Nanobody designs against a sigma-70 region 4 protein from Eubacterium

The starting design was a 115-residue nanobody (VHH) modelled against a largely helical site on an RNA polymerase sigma-70 region 4 domain-containing protein from Eubacterium. The target sequence may represent one domain of that protein. All structures and effects on binding were computed, and none was measured.

Target: MDTKKMFEEYWNNKAKIVLCENLIENRKMDMLPSMTQTLSHAPKGKGNESGVERSVIDRMEDDLIISYTNTMEKAKASITAVDKLLKVLNPKARGIVEERYIEKGTVEEIAEKFDLSVSTVNRTIKNTFETLDRISQYIV

Starting design: QVQLQESGGGLVQAGGSLRLSCAVSGIINRITLMYWYRQAPGKQRELVAIIISPDSGIYADSAKGRFTISRDNTKNTVYLQMDNLKPEDTAVYYCNALKRYGNYWGQGTQVTVSS

A model of the two together, with the target as the first chain:
């Protein structure tokens, strides 16, 4: 597993969730007028079901809504995995990786904050992801 | 406490341009995820654009090719440049900041595009 890439994509995955929520809502609204016209041509034998129930079923089966939902679920799982991986790190390694990949600080700013050399910060980050890559299958 | 203030709205003729600003105050460890929504009277709000970093604008279909989202980290400000405006762009424009553990909204700025 490439855990560094998962951390690099953290905010992109948050953005995907915002985008997908908007796309799903827009698609549902676009379908409302079509559902009114569809009900006028409803198959025989449908007099015992409400139009609202049929409309909900059609929206849940829509190919675009399914695709956006799957994308959103994958993004949420990746964010959750990052949170789980952070929890297994010792406090110093966790703080450095959080500052670098979640808070988007520079290595120089992190070195100053943690009173470390730039070389030590870079080595700590490298060693941390090498460790996470080896153990992630037991955590995620 | 994060506060957001939109500005730069107004009345403009079709084909014109406006630049919206969203000033962010309070404790922010760098600009995280910022975005613009708009809402016209009687319509649902609509996502316009998202930005994570200066080079990472993401646009809804209605905004592509005409609108540009950008940010100035030194001023803690996000911008929406709106070119070739159309009457359909008439709405209240809101900015939003998403942090790891918080979601913050501004009060909005009115954009009116006359034909």
């Amino acid at each position: 597993m490439d855990t560094k890439k998962m951390f690099e994509e953290y905010w992109n995955n948050k953005a995907k969730i915002v985008l997908c929520e908007n796309l799903i809502e827009n698609r549902k609204m676009d379908m409302l007028p079509s559902m009114t016209q569809t009900l006028s041509h409803a198959p025989k034998g449908k007099g015992n079901e409400s139009g609202v129930e049929r409309s909900v079923i059609d929206r849940m089966e829509d190919d675009l809504i399914i695709s956006y939902t799957n994308t959103m679920e994958k993004a949420k799982a990746s964010i959750t995995a990052v949170d789980k991986l952070l929890k297994v790190l010792n406090p110093k390694a966790r703080g450095i990786v959080e500052e670098r990949y979640i808070e988007k600080g520079t290595v120089e700013e992190i070195a100053e904050k943690f009173d470390l050399s730039v070389s030590t910060v870079n080595r700590t980050i490298k060693n941390t992801f090498e460790t996470l890559d080896r153990i992630s299958q037991y955590i995620v | 406490q994060v506060q957001l203030q939109e500005s730069g709205g107004g009345l403009v003729q079709a084909g014109g341009s406006l630049r919206l600003s969203c000033a962010v105050s309070g404790i922010i460890n760098r600009i995280t995820l910022m975005y613009w929504y708009r809402q016209a009277p009687g319509k649902q709000r609509e996502l316009v654009a998202i930005i994570i970093s200066p080079d990472s604008g993401i646009y809804a279909d209605s905004a592509k090719g005409r609108f540009t989202i950008s940010r100035d980290n030194t001023k803690n400000t996000v911008y929406l440049q709106m070119d070739n405006l159309k009457p359909e762009d008439t709405a209240v424009y809101y900015c939003n900041a998403l942090k790891r553990y918080g979601n913050y909204w501004g009060q909005g700025t009115q954009v009116t595009v006359s034909s």

Residues are numbered sequentially along each chain, without an antibody numbering scheme. The binder's T32 and L33 (CDR1), I50 and I52 (CDR2), L98 (CDR3) and L47 (framework) lay along the target helix running through W11, K14, A15, V18 and L19. Binder R30 formed a salt bridge with target E109, binder R100 did so with target D83 and E98, and framework Q44 hydrogen-bonded to target E25. Each design was made from, and compared with, the current lead, initially this sequence. All edits were to the binder.

The first design carried I50V in CDR2, where the isoleucine rested against target V18 and L19. The edit was expected to hurt binding severely and was dropped. The complex could not be modelled with confidence, so the cause was uncertain, although valine is one carbon shorter and may have left a hydrophobic contact underfilled.

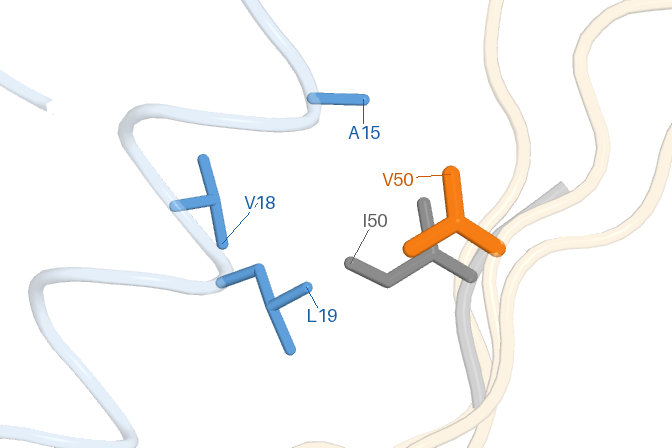
I50V near target A15, V18 and L19, with the old side chain in gray, the new one in orange and target residues in blue. Only one of the repeated predictions is pictured each time, with dashes for its possible hydrogen bonds; some don't hold up in repeat predictions, and the text doesn't count them.

The second design combined N29R in CDR1, G57T in CDR2 and K99R in CDR3. N29 had grazed target E103, K99 had grazed target W11, and G57 had no consistent contact. The combination was expected to help and became the current lead. R29 formed a salt bridge with target E99, despite the nearby positive charge of target K113, while R99 brushed target W11 and K14 and T57 remained uninvolved. The added charge pair may have contributed, but the edits were not tested separately.

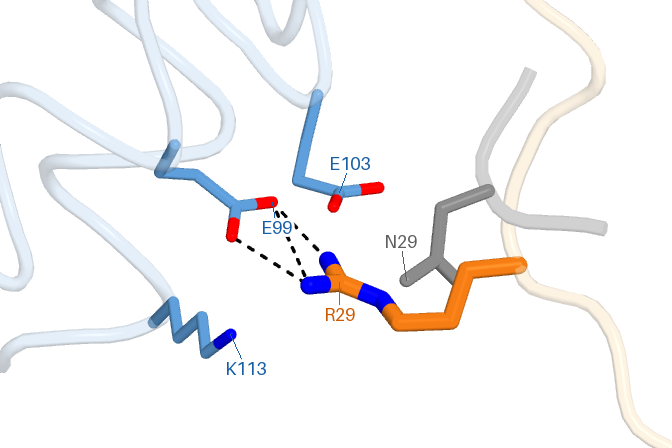
N29R with target E99, E103 and K113.

Next came S53G in CDR2 and L98G in CDR3, replacing a serine at the edge of target K104 and a leucine against target K14. Together they were expected to hurt badly and were discarded. G53 only skimmed target W11, G98 made no lasting contact, and binder R100 left target I102. Two glycines may have both removed contact surface and loosened the loops.

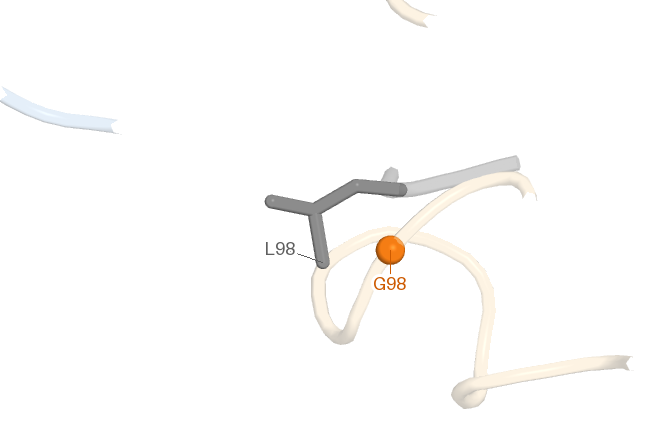
L98G, with the earlier binder laid onto the new pose and no target residue close enough to draw.

R100A removed a CDR3 arginine that bridged to target D83 and E98, lay against target I102 and made a backbone hydrogen bond to target K14. This was expected to hurt, and the arginine was kept. Alanine made only glancing contact with target Y10, W11, K14 and I102. Because the edit stood alone, the loss probably reflected both the arginine's charge and its reach.

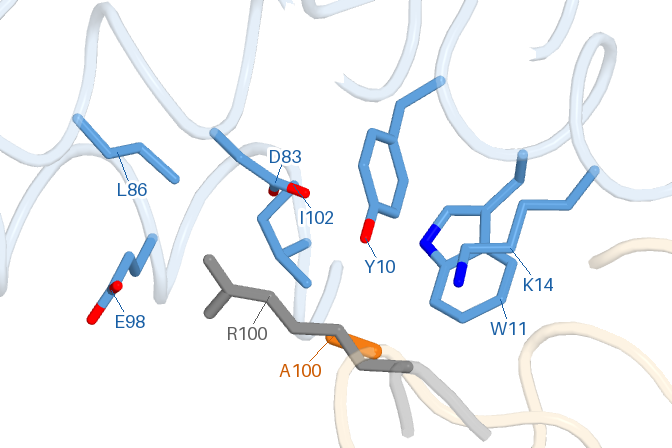
R100A with target Y10, W11, K14, D83, L86, E98 and I102.

Another design joined R30D and L33W in CDR1 with P54Y in CDR2. R30 had paired with target E99 and E109, L33 had covered target W11, K14 and A15, and P54 had lightly met target K104. The set was expected to hurt severely and was rejected. No reliable pose emerged. Aspartate facing glutamates could have been repelled, or the aromatic rings could have crowded the site, but no single cause could be assigned.

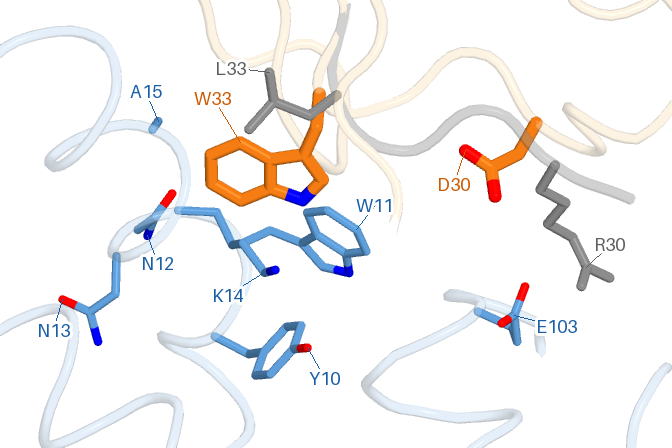
L33W and R30D laid onto the earlier design's pose, near target residues including W11, K14, A15 and E103.

I50F placed an aromatic ring where the lead's isoleucine contacted target A15 and V18. It was expected to hurt and was not adopted. The ring met target A15 and L19 instead, and binder L47 lost target V18 and L19. Although new contacts appeared elsewhere, the bulkier side chain may have disturbed the fit along the helix.

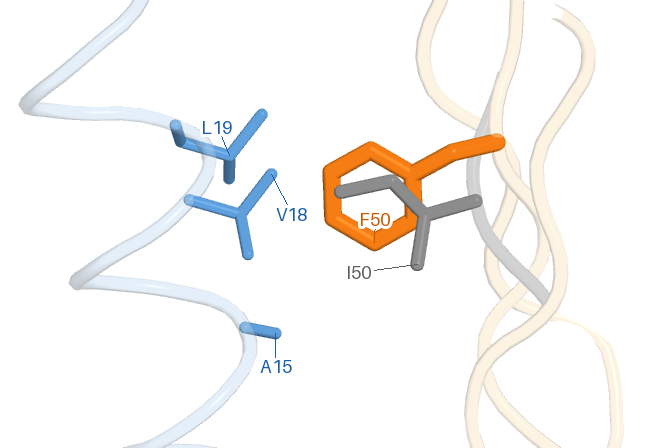
I50F with target A15, V18 and L19.

T32P changed a CDR1 threonine lying against target W11 and K104. The proline was expected to help, and this design became the current lead. P32 kept both partners, while binder S53 settled against target K104 and binder L98 against target W11, although R100 lost its backbone bond to target K14. Proline restricts the backbone and offers a nonpolar ring, so it may have held the loop in a shape suited to the tryptophan.

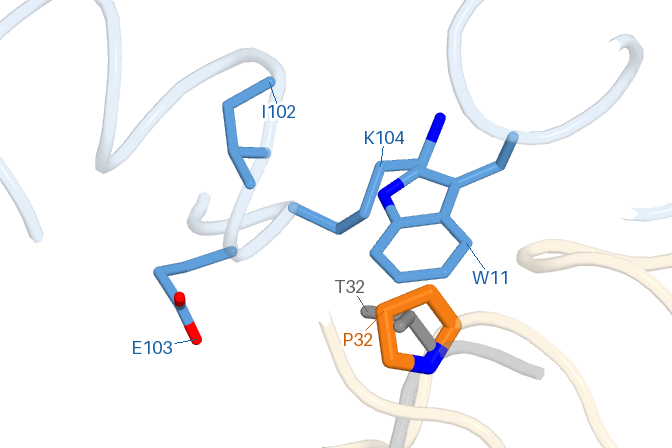
T32P with target W11, I102, E103 and K104.

The following design combined R29D and Y35R in CDR1 with S53N in CDR2. R29 had bridged to target E99 and E103, Y35 had rested on target V18, and S53 on target K104. These edits were expected to hurt and were set aside. D29 disengaged and R35 only brushed target V18, whereas N53 gained a backbone hydrogen bond to target K104. The lost salt bridges and a charge beside a nonpolar residue were both plausible causes.

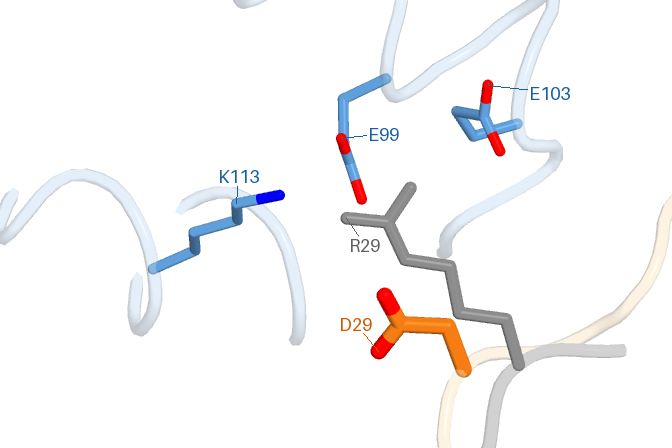
R29D with target E99, E103 and K113.

L33Y enlarged the CDR1 leucine that covered target W11, K14 and A15. It was expected to hurt substantially, and the lead stood. The tyrosine kept target W11 and A15 but traded K14 for N12, to which it hydrogen-bonded, and the salt bridges of binder R29 and R30 rearranged. The ring may not have seated well among the surrounding binder side chains.

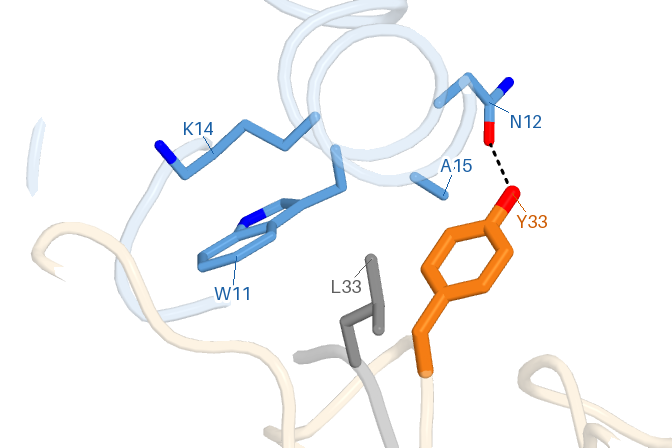
L33Y with target W11, N12, K14 and A15.

I50V was then applied to the current lead, in which I50 contacted target A15 and V18. Again it was expected to hurt, though less severely than before, and it was not kept. Valine retained only a faint contact with target A15, suggesting that it was too short to reach V18 in this setting.

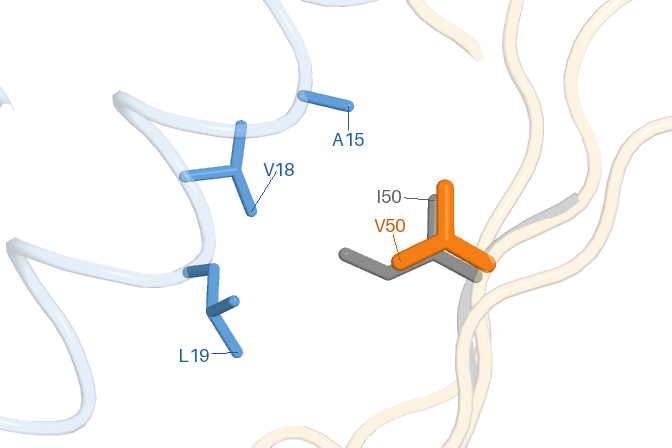
I50V in the P32-containing lead, with target A15, V18 and L19.

I28S replaced a CDR1 isoleucine that had no persistent contact with the target. It was expected to make little difference and was not carried forward. Serine made no contact either, consistent with a position outside the interface.

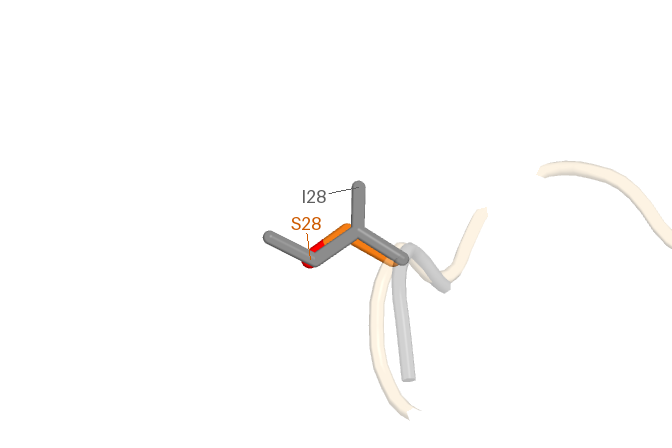
I28S, with no target residue close enough to draw.

Y35H exchanged the CDR1 tyrosine on target V18 for a smaller ring. The expected effect was neutral, leaving the lead unchanged. Histidine preserved the contact with target V18, and small gains and losses elsewhere may have cancelled out.

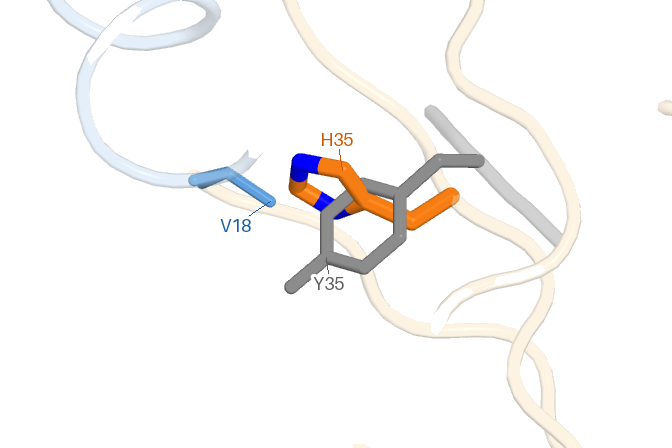
Y35H with target V18.

A further design paired L33Y with Y35P in CDR1, where L33 covered target W11, K14 and A15 and Y35 met target V18. The pair was expected to help and became the current lead. Y33 kept all of the leucine's partners, while P35 did not engage the target. Binder P32 gained target I102 and E103, and binder R100 hydrogen-bonded to target Y10, although binder I50 lost target V18 and L47 lost target N22. This design differed from the unfavorable L33Y design only by Y35P, so the proline may have made room for the ring or reshaped the backbone beneath it. Y35P was not tested alone.

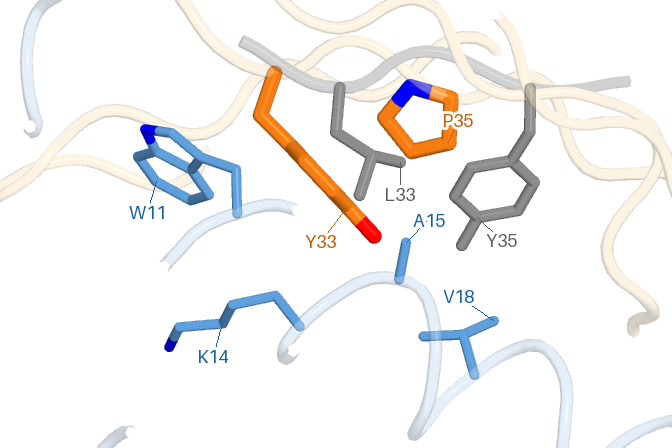
L33Y and Y35P with target W11, K14, A15 and V18.

R29D in CDR1 was next combined with I52R in CDR2. In this lead R29 no longer held any target residue, whereas I52 lay against target W11 and N12. The design was expected to hurt greatly and was dropped. The pose shifted: R52 scarcely reached target N12, binder P32 lost target I102 and E103, and binder Y33 lost target K14. Replacing a hydrophobic contact with a long, charged side chain was the likelier cause, but a contribution from D29 could not be excluded.

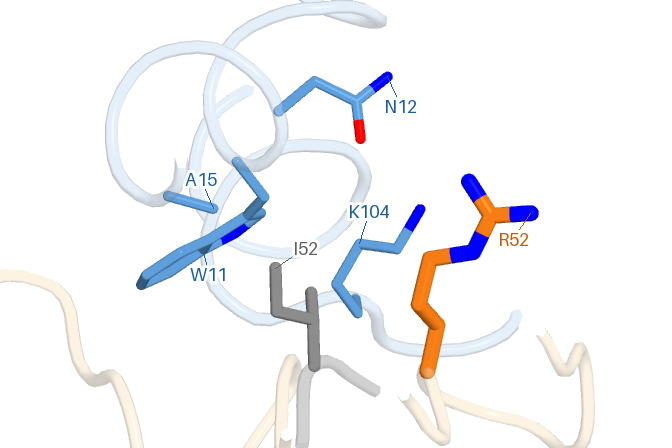
I52R with target W11, N12, A15 and K104.

Another design combined I50V in CDR2 with Y101F in CDR3. I50 now contacted only target A15, and Y101 lay against target E98 and hydrogen-bonded to it. The edits were expected neither to help nor to hurt and were not retained. Both contacts became marginal, while binder Y33 gained a hydrogen bond to the backbone of target A15. Valine may have cost less because I50 no longer reached target V18, although the two edits could also have offset each other.

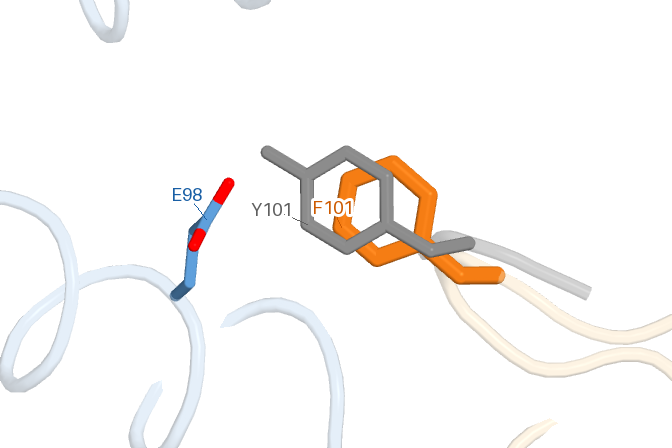
Y101F with target E98.

I58T put a smaller, polar residue in place of a CDR2 isoleucine resting on target L19. Little change in binding was expected, and the lead was kept. Threonine only grazed target L19, and binder P32 lost target I102, suggesting that neither contact was essential.

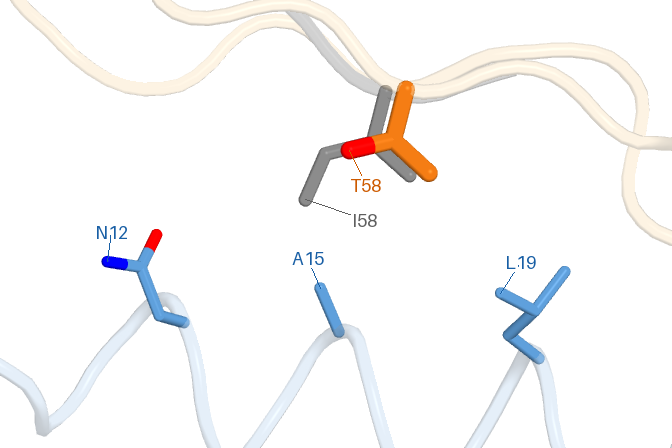
I58T with target N12, A15 and L19.

L98E introduced a negative charge where the CDR3 leucine met target W11. It was expected to leave binding about the same and was not taken up. Glutamate kept that contact and added a salt bridge with target K14. The cost of stripping water from the charges may have balanced their attraction.

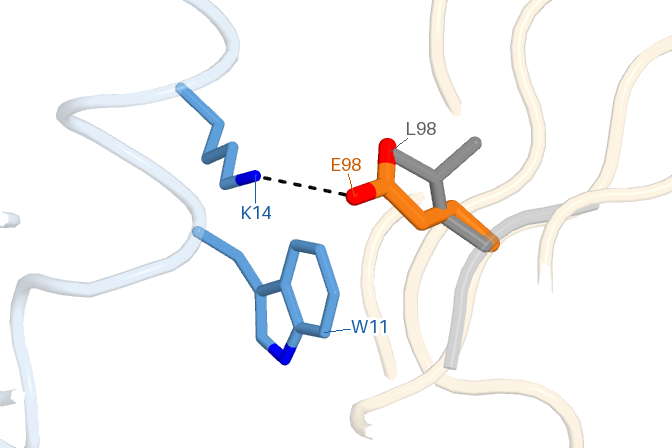
L98E with target W11 and K14.

R29K swapped one positive CDR1 side chain for another at a position with no stable target contact in this lead. No appreciable effect was expected, and the arginine stayed. Lysine also remained free of the target, which probably explained the tolerance.

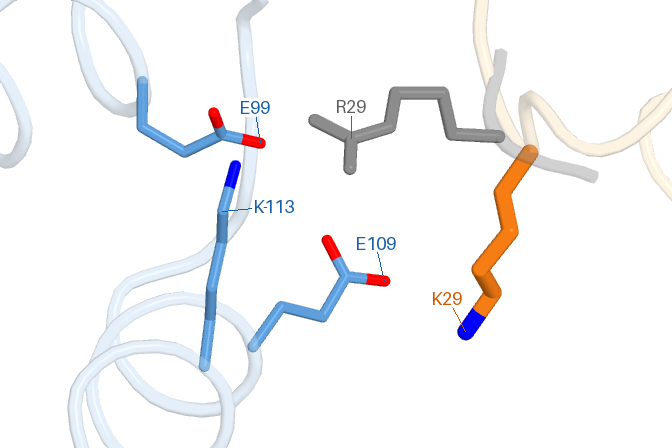
R29K with target E99, E109 and K113.

The best design overall carried N29R, T32P, L33Y, Y35P, G57T and K99R. It was predicted to bind far better than the starting design, and its interface was modelled with confidence.

Final design: QVQLQESGGGLVQAGGSLRLSCAVSGIIRRIPYMPWYRQAPGKQRELVAIIISPDSTIYADSAKGRFTISRDNTKNTVYLQMDNLKPEDTAVYYCNALRRYGNYWGQGTQVTVSS

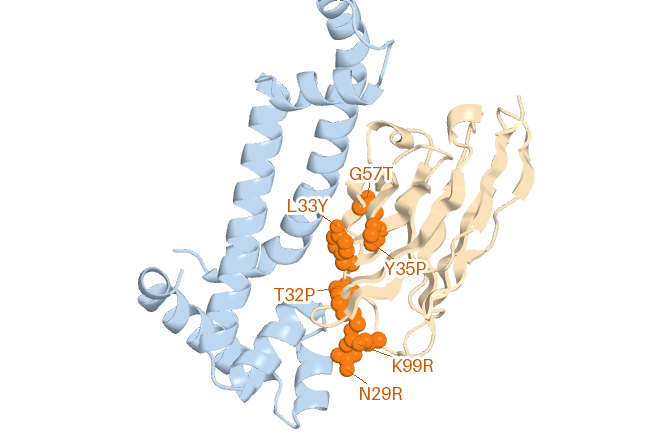
The final complex, with the target in pale blue, the binder in pale orange and side chains that differ from the start as orange spheres.

The predictions favored a binder that surrounded target W11 and its helix with largely nonpolar side chains: proline at 32, isoleucine at 52, and tyrosine at 33 when accompanied by proline at 35. Isoleucine was the safest choice at binder position 50, and binder Y37 and L47 covered the V18 and L19 end of the target helix. The target's acidic residues were matched by arginines, most clearly binder R100 against D83 and E98, with binder R30 facing E109 and binder R99 facing E103. Binder positions 28 and 58 tolerated small polar residues, 29 accepted lysine, and 98 accepted glutamate without an expected gain.

The predictions disfavored truncating binder R100, placing phenylalanine at 50, shortening I50 while it reached target V18, and placing a large ring at 33 while Y35 remained. Aspartate at 29 or 30, arginine at 35 or 52, and glycine at 53 and 98 also appeared in unfavorable designs, but only alongside other edits, so the evidence against each was weaker.